# Point mutations in a nanobody directed at a Bacillaceae shikimate kinase

The site on this Bacillaceae shikimate kinase posed a mixed chemical problem: its largely helical surface set leucines among acidic side chains. A binder at such a site must cover nonpolar carbon while leaving the charged groups either solvated or paired.

Target sequence: MKTLYLIGFMGSGKSTVGELLHYDLGISYLDTDQMVVEKYGEIAAIFQQEGEDKFRDYETEMLTKTSPENYIVSTGGGIVEREENMAFMKNNGRIIYLDTSFAQIADRLGNDPSRPLWRKNQKDKQKLYQRRAKWYRQLADFTVMTDQKSPEDIAGEILKILEH

Starting nanobody (VHH) sequence: QVQLQESGGGLVQAGGSLRLSCAASGSVDSKYRWGWYRQAPGKEREFVAAIVLESFTNYADSVKGRFTISRDNAKNTVYLQMNSLKPEDTAVYYCAVARLFRRRPEYWGQGTQVTVSS

The two are predicted to dock like this:
């Protein structure tokens, strides 16, 4: 089966949904942020010591190692910050956007200090969300609304989309 | 409530083939995974194969490339085509139905014996 890329803002549930799907499909699960962590160390440390551009280089490197077949890949929220990442995913698999409202994202994340790009005032958080949501929507082959749904319901909707 | 009835087991020589069938008395809709498990003497029951919806199939590594699961919704039946059988495939084979995203099957058949002689 074609590789499935899950995109969406931080806190949208990509990893939870990806892990549910891979179990019943019997295919491998990858997380691009975790791939960076395993090879290069903690993301916050990379941002501090090497800068965001270097993290984006590592992110692109990990993404481009993903096979076009038989994977479910959860991507970092910033995967859409580079056009080359978007072009790669378009040519390498199917893309599903997990669309979680800003209100739900804000409620889940609070002021999480582990996320460098989330430590902003509310106005700047909303600007980041709106800018990325535009790119996610343009990139995706399919969109699944996640508000008020369990991870299992979302995974079930994705299975039906993938069958057709 | 789903009742499951297996058939097609028997004795076969190594390298031979068998086709197992499992008929369901109730609907096995899109909320369920339909699959096969087996239990060899003195061993725990192990996963063999499953089908989700009409096309997503999963196999244990030990049977991949040799066994094929399929279903016929009109007959409410799932099949296991077993090719290139080995003595290690000797077991009672169980049909089972599990709710999606749940690991344990909810409904089990009675089992059918498959014996592969060397």
């Amino acid at each position: 089966m074609k590789t499935l890329y899950l995109i969406g803002f931080m806190g949208s549930g990509k990893s939870t949904v990806g892990e549910l799907l891979h179990y019943d499909l019997g295919i491998s699960y990858l997380d691009t942020d975790q791939m960076v962590v395993e090879k290069y160390g903690e993301i916050a440390a990379i941002f501090q010591q090497e800068g965001e551009d270097k993290f984006r280089d590592y992110e692109t490197e990990m993404l481009t190692k993903t096979s076009p077949e038989n994977y479910i890949v959860s991507t970092g929220g910033g995967i859409v910050e580079r056009e080359e990442n978007m072009a790669f995913m378009k040519n390498n698999g199917r893309i599903i956007y997990l669309d979680t409202s800003f209100a739900q994202i804000a409620d889940r994340l609070g002021n999480d200090p582990s996320r460098p790009l989330w430590r902003k005032n509310q106005k700047d958080k909303q600007k980041l969300y709106q800018r990325r949501a535009k790119w996610y929507r343009q990139l995706a082959d399919f969109t699944v609304m996640t508000d008020q749904k369990s991870p299992e319901d979302i995974a079930g909707e994705i299975l039906k989309i993938l069958e057709h | 409530q789903v009742q499951l009835q297996e058939s097609g087991g028997g004795l076969v020589q190594a390298g031979g083939s068998l086709r197992l069938s499992c008929a369901a008395s109730g609907s096995v809709d899109s909320k369920y995974r339909w699959g096969w498990y087996r239990q060899a003497p003195g061993k725990e029951r192990e996963f063999v194969a499953a089908i989700v919806l009409e096309s997503f199939t999963n196999y244990a590594d030990s049977v991949k490339g040799r066994f094929t699961i399929s279903r016929d919704n009109a007959k409410n039946t799932v099949y296991l085509q077993m090719n290139s059988l080995k003595p290690e495939d000797t077991a009672v084979y169980y049909c089972a139905v599990a709710r999606l995203f749940r690991r344990r099957p909810e409904y089990w058949g009675q089992g059918t014996q498959v014996t592969v002689s060397s």

All structures were predicted by computation, and all outcomes came from evaluating their interfaces rather than from measurement. Each design added one mutation to the parent sequence, meaning the best design so far, and was compared with it. Numbering is sequential along each chain rather than by an antibody scheme, and residues belong to the binder unless marked as the target's.

## R102L

R102L, in CDR3, ranked worse than the starting sequence. The arginine had only grazed target Y23, and leucine found no stable partner. Neighboring F101 lost contact with target G156 and L159, suggesting an indirect cost through the positioning of the loop.

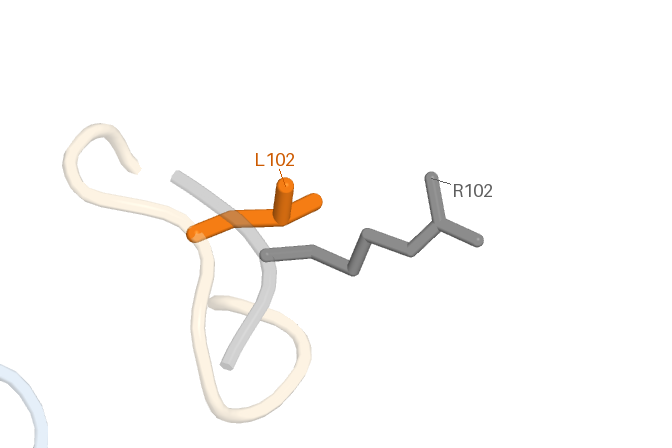
R102L is shown with the old side chain in gray and the new in orange; target residues, blue in these close-ups, are too distant to appear here. Only one of the repeated predictions is pictured each time, with dashes for its possible hydrogen bonds; some don't hold up in repeat predictions, and the text doesn't count them.

## L53S

The CDR2 mutation L53S was computed to be unfavorable. Leucine had rested against target L159 and E163, whereas the small, polar serine held neither. The backbone hydrogen bond from E54 to target E163 also disappeared, and new contacts elsewhere apparently did not compensate.

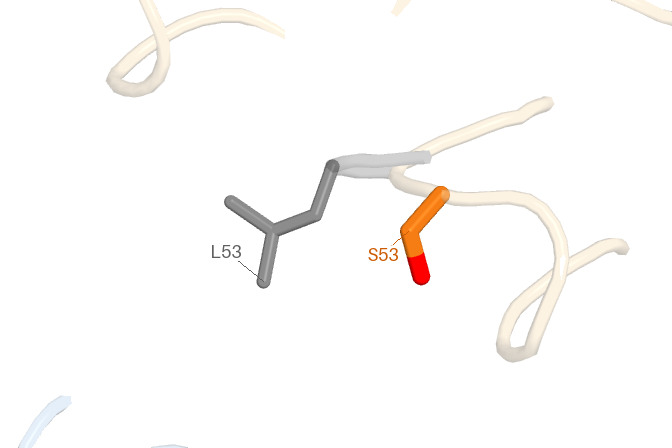
L53S is shown with the old binder laid onto the new pose and no target residue near enough to draw.

## F56Y

F56Y, also in CDR2, was predicted to diminish binding. Phenylalanine had touched target M1, L25, L162 and E163, a mostly nonpolar patch. Burying a hydroxyl there may have been costly, but the tyrosine design could not be placed reliably, so its contacts were uncertain.

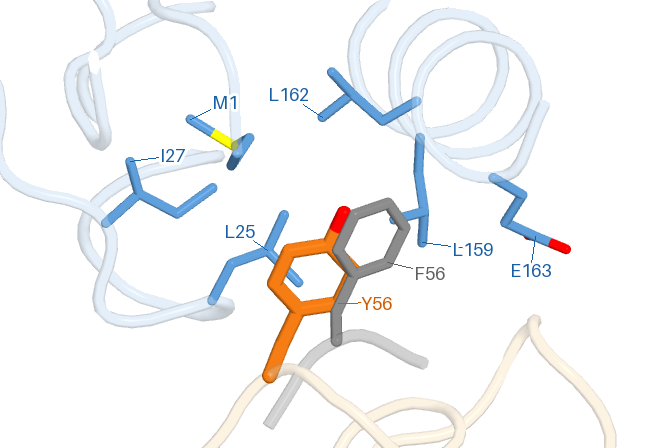
F56Y is shown with target M1, L25, I27, L159, L162 and E163.

## R33K

In CDR1, R33K ranked better and became the parent sequence. Lysine preserved arginine's salt bridge to target D24 and also lay against that residue, so the shorter cation may have fitted the aspartate more closely. Elsewhere, E54 gained packing with target E163, while N58 lost contact with target G26.

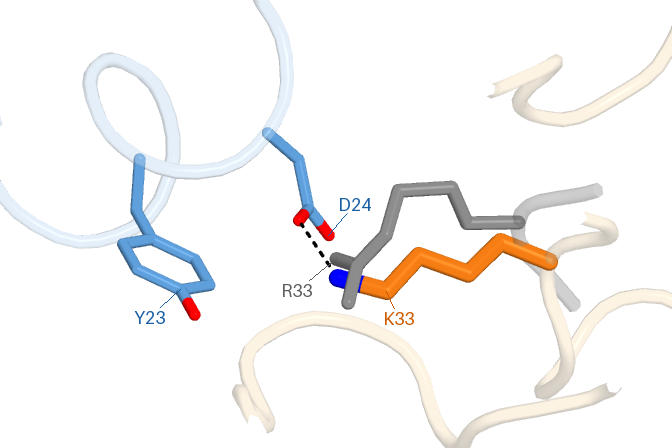
R33K is shown beside target Y23 and D24.

## L100N

L100N, in CDR3, was expected to hurt binding severely. Leucine had made only glancing contact with target D24 and L159, yet the asparagine design yielded no dependable pose. Such light contacts did not explain so large a loss; the leucine may have helped to shape the loop.

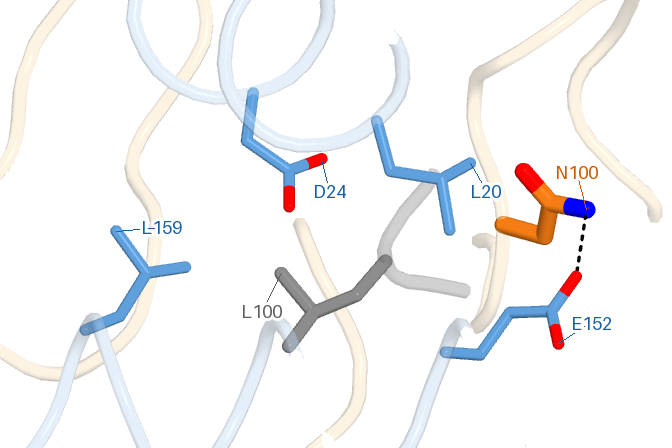
L100N is shown with target L20, D24, E152 and L159.

## F56L

F56L was predicted to boost binding and was carried forward with R33K. Leucine met the same target residues as phenylalanine did in the parent sequence: L25, L159, L162 and E163. In addition, N58 came against target L25 and G26, and L100 against target L159. The smaller hydrophobe plausibly covered the patch while letting nearby residues settle closer.

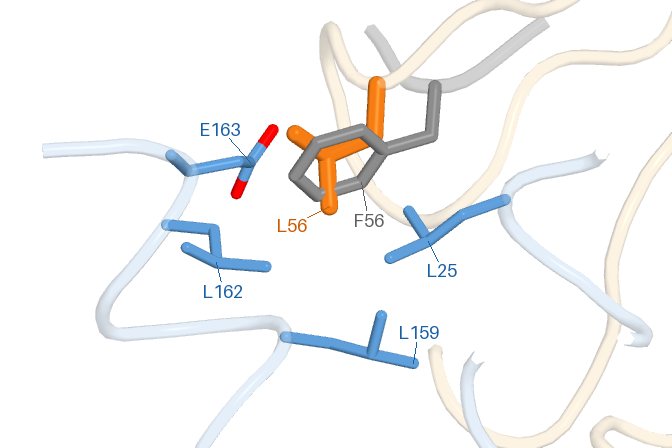
F56L is shown among target L25, L159, L162 and E163.

## R103P

The CDR3 mutation R103P was computed to be roughly neutral and was not kept. Proline, like arginine, leaned on target Y23, suggesting that this contact did not need a positive charge. K33 gained a hydrogen bond to the backbone of target Y23, while L56 lost target L25 and N58 lost target G26.

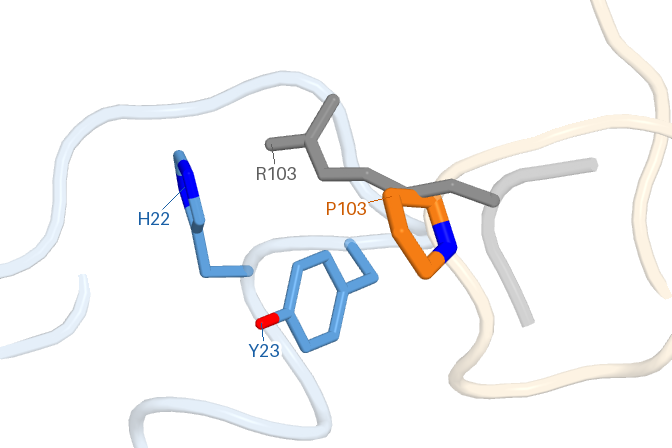
R103P is shown beside target H22 and Y23.

## L53I

The L53I design ranked worse. Isoleucine retained contact with target L159 and E163 but lost leucine's contact with target K160. Because the two side chains are isomers, the cost probably lay in shape, with branching nearer the backbone altering the reach.

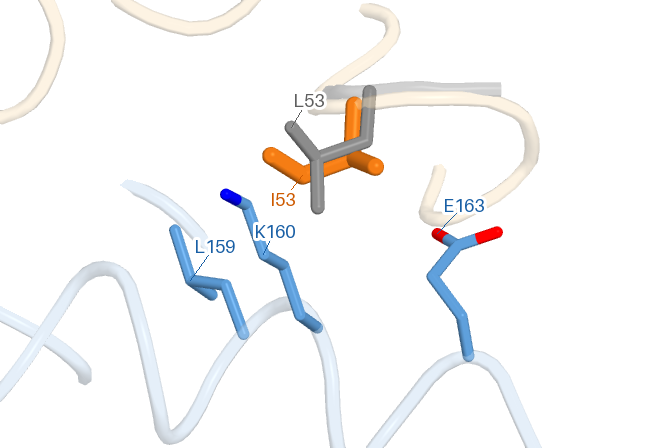
L53I is shown with target L159, K160 and E163.

## N58Y

N58Y, in CDR2, was computed to be unfavorable. Tyrosine touched target D24, L25 and G26 but gave up asparagine's hydrogen bond to the backbone of target D24, and L56 lost contact with target L25. Aromatic bulk seemed a poor substitute for the small polar amide.

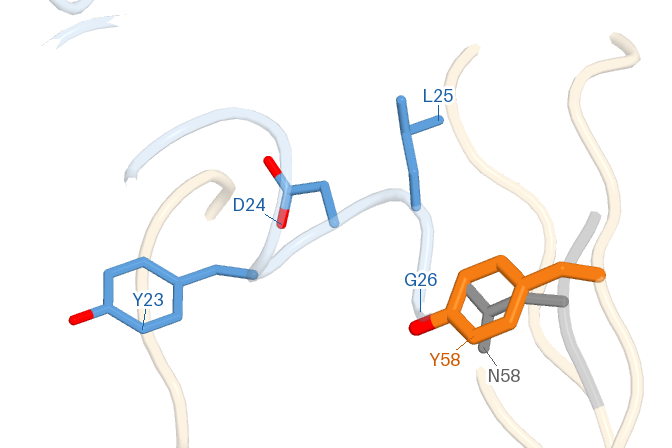
N58Y is shown with target Y23, D24, L25 and G26.

## F101H

Binding was predicted to diminish with F101H in CDR3. Phenylalanine had lain across target L20, D24, E152, A155 and L159. Histidine kept the backbone hydrogen bond to target D24 and added hydrogen bonds to that residue and to the backbone of target E152, but it lost both leucines. The K33 salt bridge and N58 hydrogen bond to target D24 also disappeared. The new polar contacts apparently did not repay these losses.

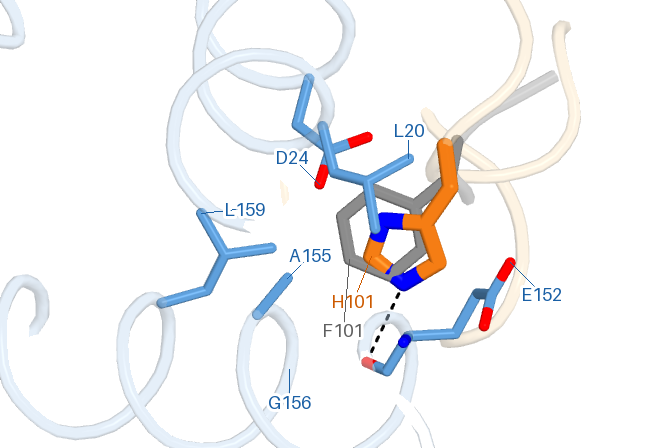
F101H is shown with target L20, D24, E152, A155, G156 and L159.

## R104E

The charge reversal R104E, in CDR3, ranked about level with the parent sequence and was not retained. Neither side chain made a lasting contact with the target, consistent with charge mattering little here.

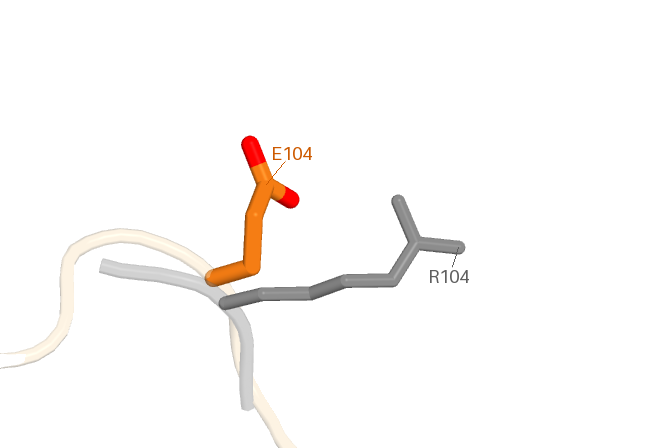
R104E is shown with no target residue close enough to draw.

## F101Q

F101Q was computed to be strongly unfavorable. Glutamine still touched target L20, D24 and E152 and added a hydrogen bond to the aspartate, but it no longer reached target A155 or L159. The K33 salt bridge and N58 hydrogen bond to target D24 were again lost. A flexible polar chain seemed unable to replace the broad nonpolar ring.

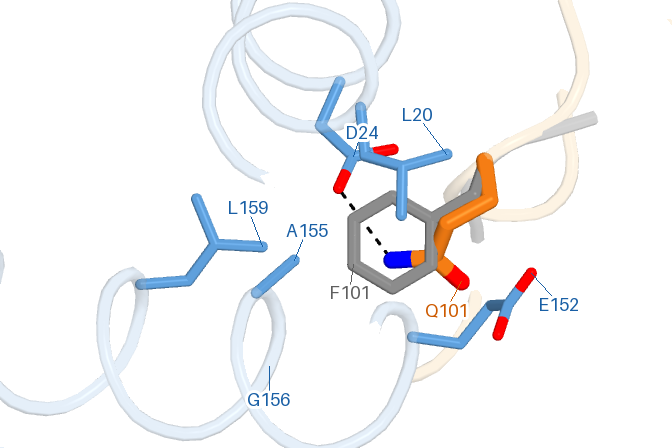
F101Q is shown among target L20, D24, E152, A155, G156 and L159.

## L56K

L56K ranked far worse. Leucine had sat among target L25, L159, L162 and E163, whereas the lysine design could not be positioned with confidence. Despite the nearby glutamate, placing a charge among these leucines was probably costly.

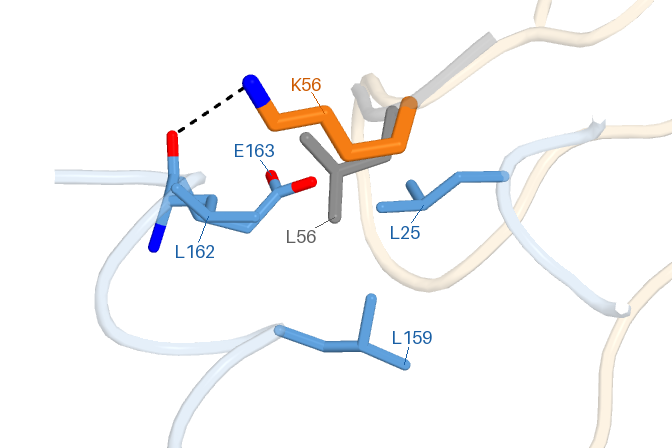
L56K is shown with target L25, L159, L162 and E163.

## F101V

F101V was predicted to diminish binding sharply. Valine kept the backbone hydrogen bond to target D24, but its packing shrank to target L20 alone. The K33 salt bridge and N58 hydrogen bond to target D24 were lost here too. Together with histidine and glutamine, this suggested that the position needed size as well as hydrophobicity.

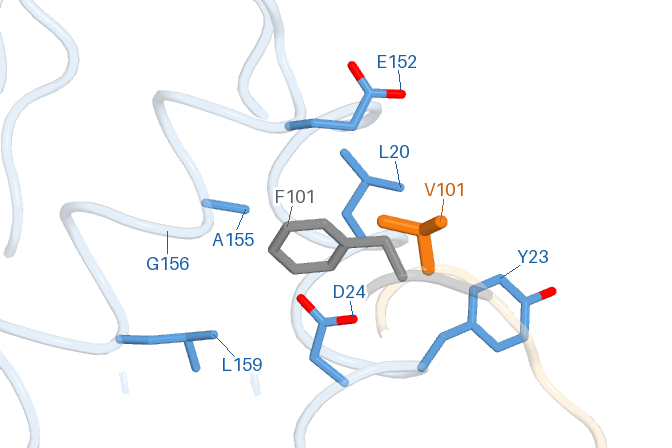
F101V is shown with target L20, Y23, D24, E152, A155, G156 and L159.

## L56N

The L56N mutation was expected to hurt greatly. Asparagine still touched target L25 and formed a hydrogen bond to target E163, but it lost target L159 and L162. E54 also lost its packing with target E163. As with tyrosine and lysine, added polarity appeared ill suited to this patch.

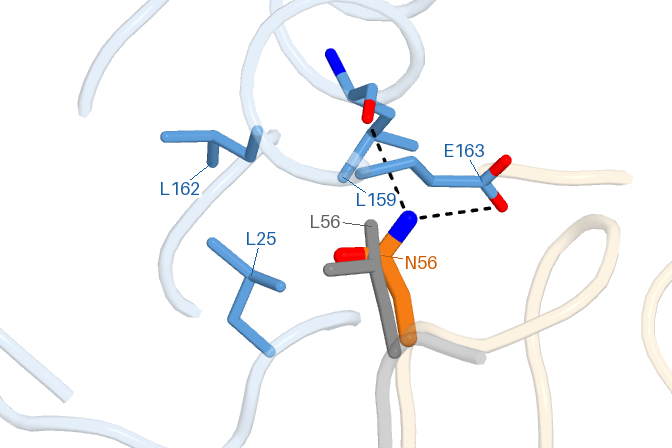
L56N is shown beside target L25, L159, L162 and E163.

## P105W

P105W, in CDR3, was computed to be favorable and was kept. Neither proline nor tryptophan touched the target consistently, so direct contacts did not explain the gain. K33 acquired a hydrogen bond to the backbone of target Y23, while E54 lost packing with target E163, and N58 lost its hydrogen bond to target D24 and its packing with target L25. A change in loop conformation was one possible cause.

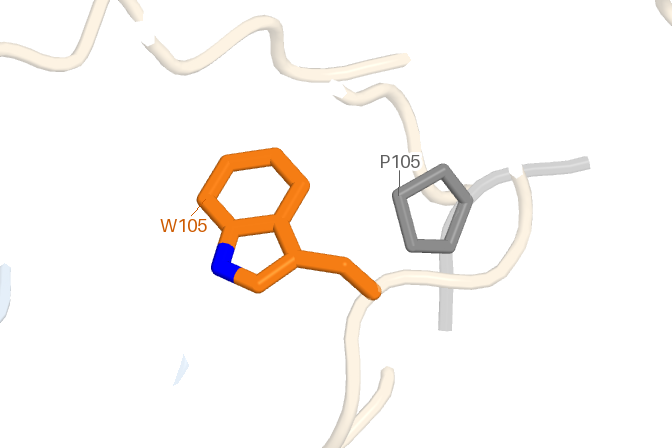
P105W is shown with no target residue within drawing distance.

## R33K, F56L and P105W combined

The best design carried R33K, F56L and P105W. It ranked far better than the starting sequence, and its interface was predicted with confidence.

Final sequence: QVQLQESGGGLVQAGGSLRLSCAASGSVDSKYKWGWYRQAPGKEREFVAAIVLESLTNYADSVKGRFTISRDNAKNTVYLQMNSLKPEDTAVYYCAVARLFRRRWEYWGQGTQVTVSS

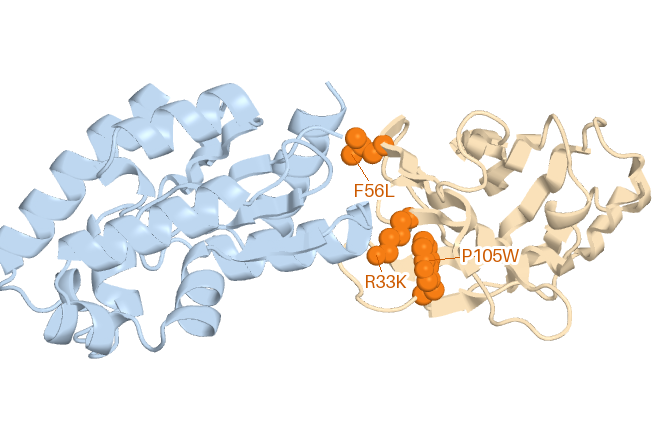
The final complex is shown with the target in pale blue, the binder in pale orange and the side chains of K33, L56 and W105 as orange spheres.

## What the predictions favored

The predictions favored well-fitted nonpolar side chains against the target's helical leucines. Position 101 did best with phenylalanine, which spanned target L20, D24, E152, A155, G156 and L159 in the final design. Position 56 did best with leucine against target L159, L162 and E163, and position 53 with a leucine that also reached target K160.

Polar contacts surrounded this core. Lysine was preferred to arginine at position 33 for the salt bridge to target D24, and E54 and S55 formed hydrogen bonds to target E163. At position 58, asparagine, which bonded to the target backbone, was preferred to tyrosine. Position 103 accepted arginine or proline against target Y23, and position 104 tolerated either charge.

The predictions disfavored polar side chains at positions 53, 56, 100 and 101, even where they added hydrogen bonds, as well as isoleucine at 53 and valine at 101. They also argued against treating sparse contact as freedom to mutate: L100, R102 and W105 each outranked the alternative tried, perhaps by shaping CDR3.